Side-chain replacements in a minibinder against an archaeal RelE/ParE family toxin

The target was an archaeal type II toxin-antitoxin system RelE/ParE family toxin, or possibly one domain of it.

Target sequence: MFEFDLSDKFRKTLIKLSKKDPIIARAINRKIKEIINRSEEEIHIYKNLMHGLKNLKRVHITEWLIMTFEVDLENKIILFTNIASRDDVYKRK

Starting binder sequence: MRYYDKMSKEEVLEFIDVLEFLFGHVGGDKAKELLEKAKEYAKNGDLKSAYKEVIKALNELEQ

All structures and outcomes were computed rather than measured, so real binding may differ.

In the binder variant carrying p.Phe23Trp and p.Leu61Met, the predicted interaction with the target was greatly weakened. Binder Phe23 had rested against target Arg11, Leu14 and Ile15, while binder Leu61 had only grazed Arg11 and Ile15. The candidate could not be placed reliably on the target. Tryptophan may have been too bulky for this patch, although its effect was not isolated. The starting sequence remained the working design.

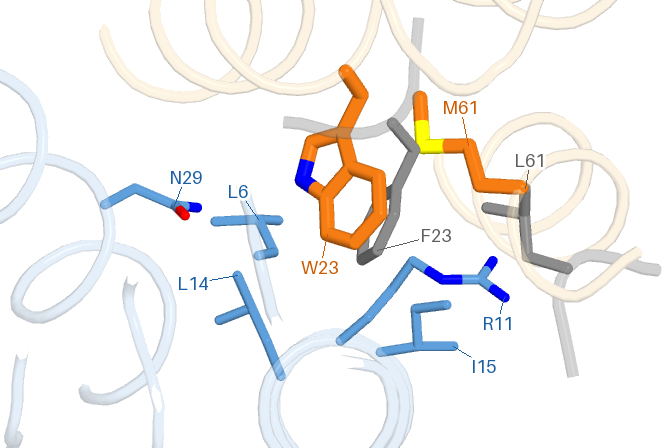
Binder p.Phe23Trp and p.Leu61Met are shown near target Arg11, Leu14 and Ile15, with old side chains gray, new ones orange and target residues blue. The close-ups each come from a single predicted structure, whose polar contacts are dashed; the description keeps to bonds found in a majority of the models.

Put simply, p.Glu14Gln with p.Glu62Tyr was predicted to make the binder stick less tightly. Binder Glu62 had touched target Ile15 and formed a salt bridge with Lys19, and binder Glu14 had brushed target Arg26. No dependable binding mode emerged, but removing two negative charges plausibly cost attraction to this basic surface.

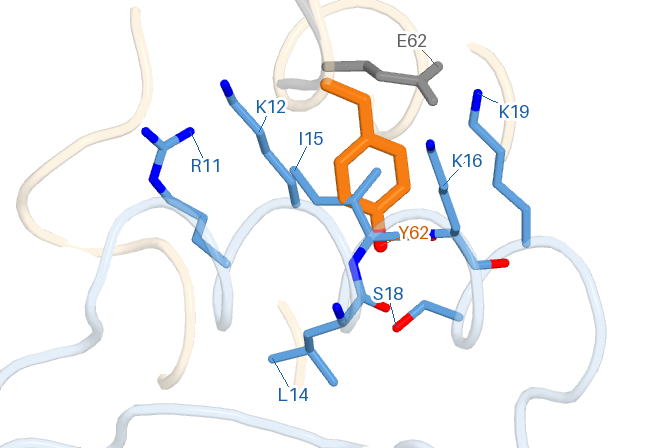
Binder p.Glu62Tyr is overlaid on the earlier pose beside target Ile15 and Lys19.

With p.Phe21Leu and p.Phe23His in place, the binder was predicted to underperform the working design. Binder Phe21 had contacted target Phe4 and Lys33, whereas the leucine met Phe4, Leu6 and Ile32. Binder His23 kept no consistent contact, suggesting that a polar ring suited the patch at target Leu14 and Ile15 poorly. Binder Glu11 and Glu14 gained contacts with target Arg26, and Glu14 also with Arg30, but these did not compensate.

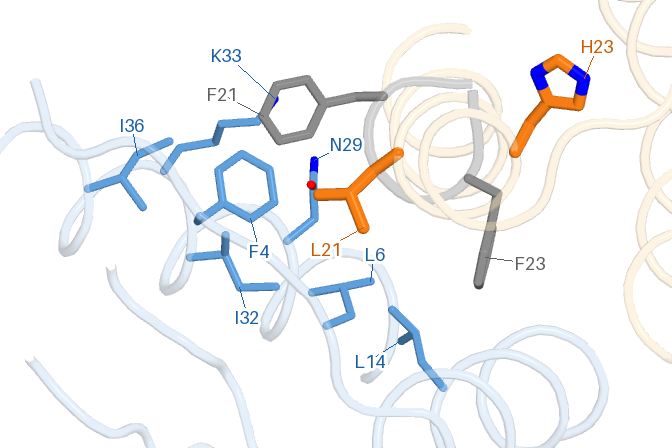
Binder p.Phe21Leu and p.Phe23His are shown with target Phe4, Leu6, Leu14 and Ile32.

Once p.Phe23Trp and p.Asn59Met were introduced, the design became a much weaker binder in the prediction and had no well-defined position on the target. Methionine could not reproduce the hydrogen bond from binder Asn59 to target Lys19. A second large loss involving Trp23 also cast suspicion on that replacement, though again it had not come alone.

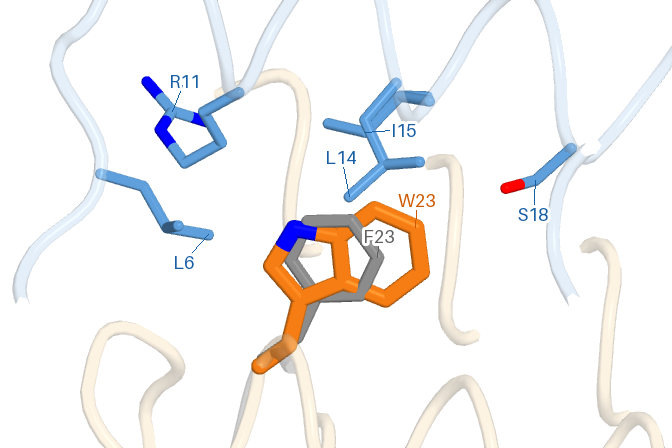
Binder p.Phe23Trp is shown with target Arg11, Leu14 and Ile15.

In the p.Glu14Arg and p.Leu58Lys variant, the modelled interaction was severely weakened. Binder Leu58 had lain against target Ile15, Ser18 and Lys19, and binder Glu14 near target Arg26. The new contacts were uncertain, but both replacements put positive charge where the target was already positive, making repulsion a reasonable explanation.

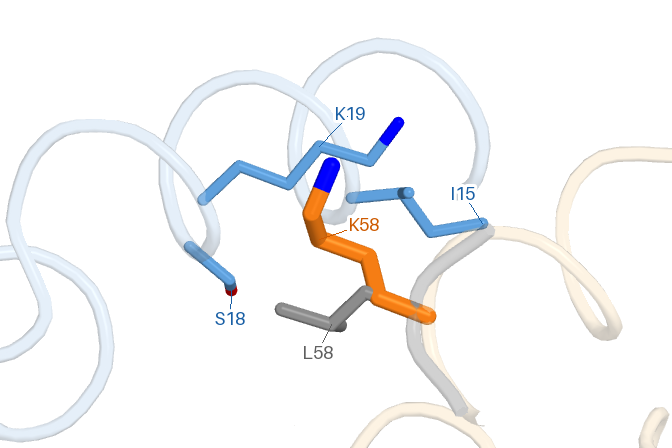
Binder p.Leu58Lys is overlaid on the earlier pose beside target Ile15, Ser18 and Lys19.

Together, p.Leu19Glu and p.Phe23Glu were expected to make the binder stick far less tightly. Binder Leu19 had made only marginal contact with target Ser18, while binder Phe23 had covered target Leu14 and Ile15. No credible complex was obtained. Burying a carboxylate against nonpolar side chains is costly, which probably outweighed any attraction to nearby target Arg11.

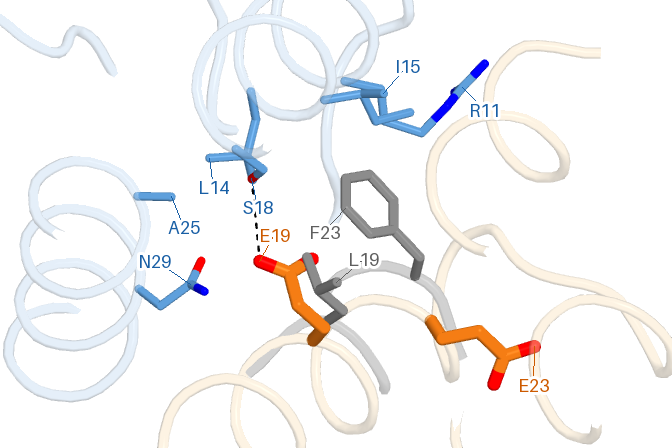
Binder p.Leu19Glu and p.Phe23Glu are shown with target Arg11, Leu14, Ile15 and Ser18.

With p.Tyr4His, p.Leu22Met, p.Phe23Leu and p.Glu62Ala in place, predicted binding fell far below that of the working design. Binder Tyr4, in a loop, had lacked a stable contact, and binder Leu22 had touched target Leu14. The candidate gave up both the aromatic ring at position 23 and the charge that paired with target Lys19. Either loss could have mattered, but its placement was too uncertain to tell.

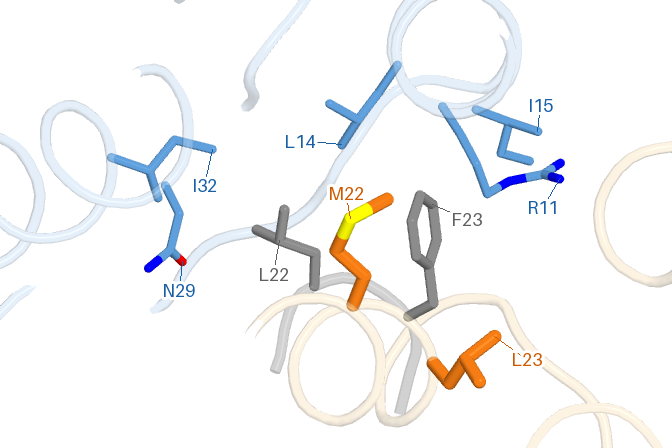
Binder p.Leu22Met and p.Phe23Leu are overlaid on the earlier pose near target Leu14, Ile15 and Ile32.

After p.Leu58Tyr and p.Leu61Phe were introduced, the design became a weaker predicted binder. Both leucines lay in the binder's third helix facing target Ile15, with Leu58 also against target Ser18 and Lys19. Two aromatic rings may have crowded this face, although no reliable arrangement was available to confirm it.

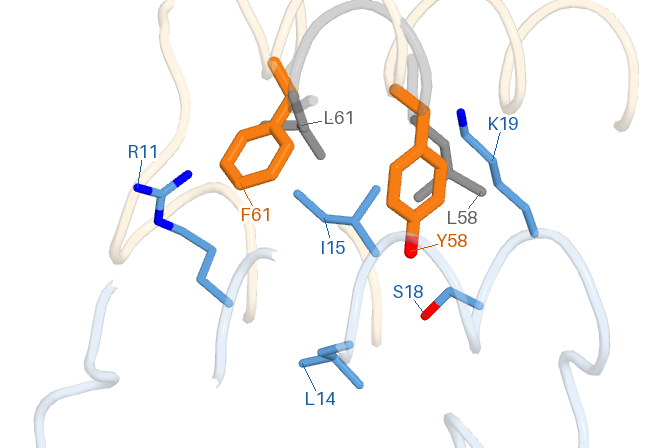
Binder p.Leu58Tyr and p.Leu61Phe are overlaid on the earlier pose near target Arg11, Ile15 and Lys19.

In the variant combining p.Tyr4Gly, p.Leu22Met, p.His25Lys and p.Lys43Arg, the computed interaction was strengthened. In the binder's first helix, Leu22 had reached only target Leu14, whereas the longer, flexible methionine also reached Asn29 and Ile32. Binder Lys25 formed a hydrogen bond to the backbone of target Phe4, where the histidine had lacked a regular partner. Binder positions 4 and 43 made no lasting contact before or after, so Met22 and Lys25 were the likelier contributors, though neither was tested alone. All four replacements were carried into the working design.

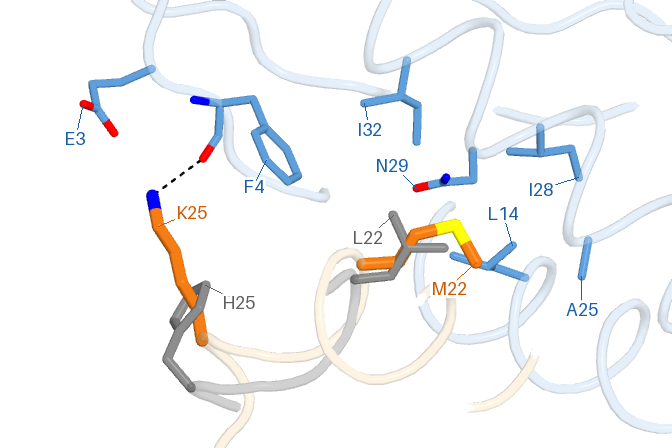
Binder p.Leu22Met and p.His25Lys are shown with target Phe4, Leu14, Asn29 and Ile32.

In short, p.Val18Leu with p.Leu61Val was predicted to make the binder hold less tightly than the new working design. Binder Val18 had contacted target Arg26 and Asn29, and the leucine shifted to Asn29 and Lys33. Binder position 61 kept its backbone hydrogen bond to target Arg11 and its contact with Ile15. Elsewhere, binder Met7 reached target Ile23 and binder Glu11 formed a salt bridge with target Arg26, so the contacts did not readily explain the decline.

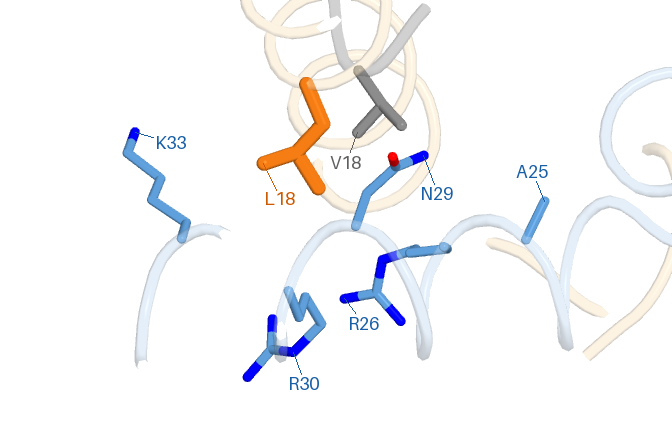
Binder p.Val18Leu is shown with target Arg26, Asn29 and Lys33.

With p.Val18Tyr and p.Tyr51Leu in place, the modelled binder underperformed the working design. Binder Tyr18 contacted target Leu14, Ala25 and Asn29 and hydrogen-bonded to target Ser18, while binder position 51 lost its faint contact with target Lys19. Binder Glu11 took over from Glu14 in the salt bridge to target Arg26, binder Met22 gained target Leu6, and binder Val26 lost target Arg11. The large ring may therefore have made its own contacts at the expense of the helix's overall fit.

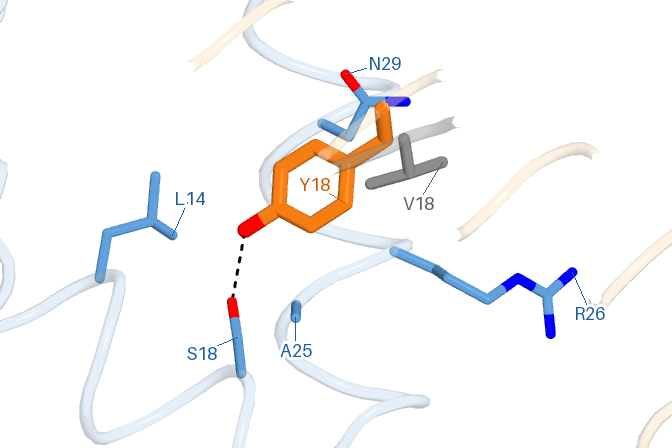
Binder p.Val18Tyr is shown with target Leu14, Ser18, Ala25 and Asn29.

Once p.Met7Trp, p.Val18Glu, p.Phe23Asp and p.Leu58Glu were introduced, the design became a far weaker binder by prediction. Binder Met7 had rested on target Pro22, and the other three residues had supplied nonpolar contacts along the target's helices. The candidate found no convincing placement. Acids were probably poor substitutes for that packing, even on a basic target.

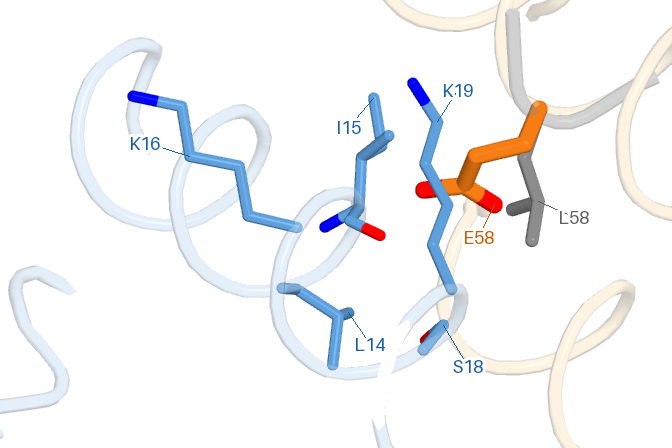
Binder p.Leu58Glu is overlaid on the earlier pose beside target Ile15, Ser18 and Lys19.

In the variant with p.Met7Leu, p.Glu11Arg, p.Val18Pro and p.Leu61Tyr, the predicted interaction was sharply weakened, and the binder sat differently. Its position 7 moved from target Pro22 to Glu3, Asp5 and Ile77, its position 18 from target Arg26 and Asn29 to Arg11 and Ile15, and its position 61 from those two residues to Asn29. Binder Arg11 bonded with target Asp5 and the Leu6 backbone but lay close to the like charge of target Arg11. Proline within a helix and a charge reversal near target Arg26 may each have disfavored the original arrangement.

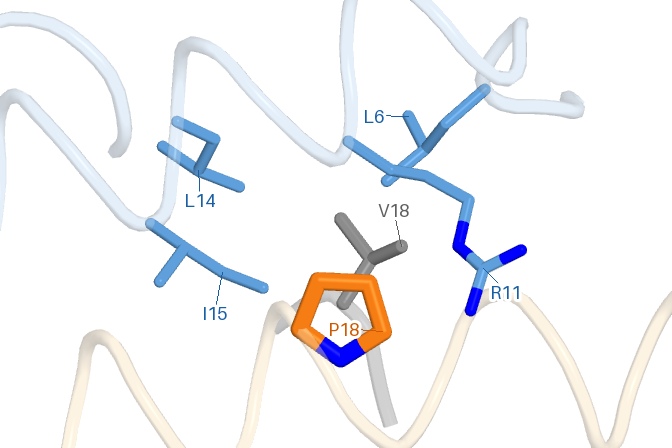
Binder p.Val18Pro is shown near target Arg11 and Ile15, with the old binder laid onto the new pose.

Taken together, p.Phe21Tyr, p.Lys25Arg, p.Val26Glu and p.Glu62Gln were expected to make the binder stick much less tightly. The original residues had engaged target Phe4 and Lys33, the Phe4 backbone, Arg11, and Ile15 and Lys19, respectively. Three replacements were chemically modest, yet all four altered contacting residues, and glutamine could not keep the salt bridge to target Lys19. Without a trustworthy complex, the cause remained unresolved.

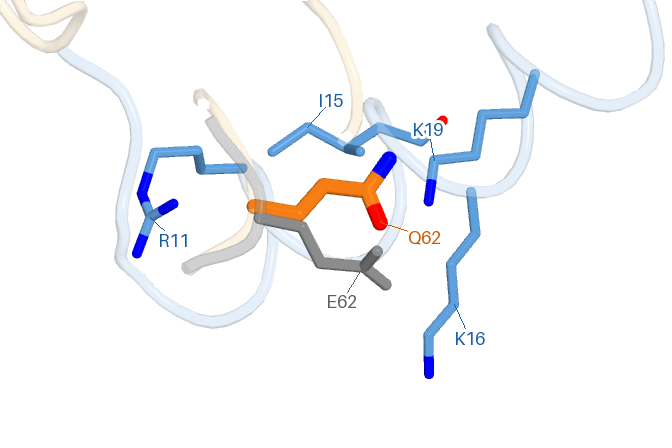
Binder p.Glu62Gln is overlaid on the earlier pose beside target Ile15 and Lys19.

With p.Arg2Asn and p.Val18Ser in place, the binder was predicted to outperform the working design by a wide margin. Binder Val18 had leaned on target Arg26 and Asn29, whereas the serine stayed against Asn29 and hydrogen-bonded to it. Binder Glu11 gained a salt bridge with target Arg26, and binder Met22 extended to target Ile28. A small polar residue may have let the helix settle more snugly. Binder position 2 had no persistent contact in either form, although a contribution from it could not be excluded. Both replacements joined the working design.

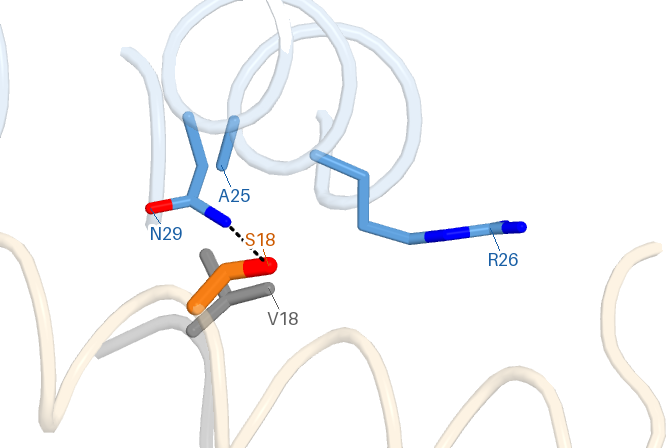
Binder p.Val18Ser is shown with target Ala25, Arg26 and Asn29.

Once p.Asn2Arg, p.Ser18Val, p.Met22Leu and p.Lys25His restored four starting residues, the design became a much weaker predicted binder. Binder Val18 lacked the hydrogen bond to target Asn29, and binder Leu22 kept target Leu14 but lost Ile28, Asn29 and Ile32. Binder His25 merely grazed target Asp5, where the lysine had bonded with Glu3 and the Phe4 backbone. Binder Phe21 also lost target Ile36, while binder Tyr3 gained target Pro22. The reversal supported the value of the four residues as a group and was not retained.

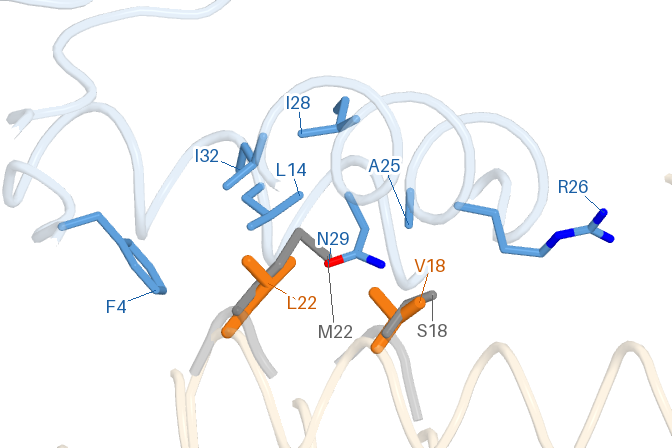
Binder p.Met22Leu and p.Ser18Val are shown with target Leu14, Ile28, Asn29 and Ile32.

The best design overall carried p.Arg2Asn, p.Tyr4Gly, p.Val18Ser, p.Leu22Met, p.His25Lys and p.Lys43Arg. Its predicted binding was far better than that of the starting design, and its interface was modelled with confidence.

Final binder sequence: MNYGDKMSKEEVLEFIDSLEFMFGKVGGDKAKELLEKAKEYARNGDLKSAYKEVIKALNELEQ

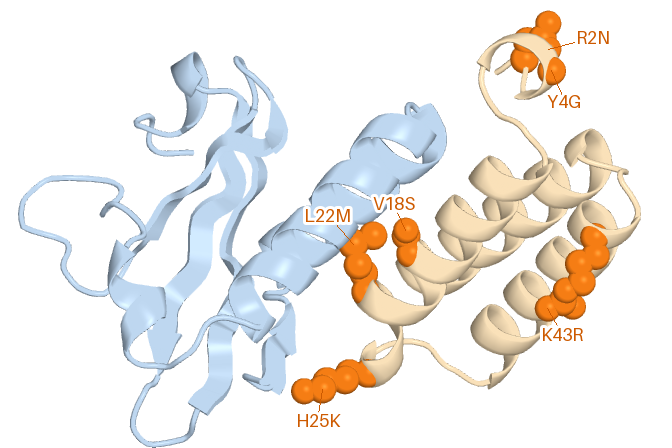
The final complex is shown with the target pale blue, the binder pale orange and side chains that differ from the start as orange spheres.

The predictions favored a nonpolar core on the binder's first helix, with Phe15 against target Ser18, Pro22, Ala25 and Arg26, Phe21 against target Phe4, Lys33 and Ile36, Met22 reaching target Leu14, Ile28 and Ile32, and Phe23 covering target Arg11, Leu14 and Ile15. Binder Leu58 extended this core from the third helix onto target Ile15, Ser18 and Lys19. Around it, they favored a small hydrogen-bonding residue at binder position 18 for target Asn29, lysine at 25 for target Glu3 and the Phe4 backbone, acids at 11 and 14 for target Arg26 and Arg30, and binder Asn59 and Glu62 for target Lys19.

Because replacements always came in groups, these preferences were inferences. Within that limit, the predictions favored keeping binder Phe23 and avoiding larger residues or proline at position 18, charge or aromatic bulk at 58, and removal of the acids facing the target's basic side chains.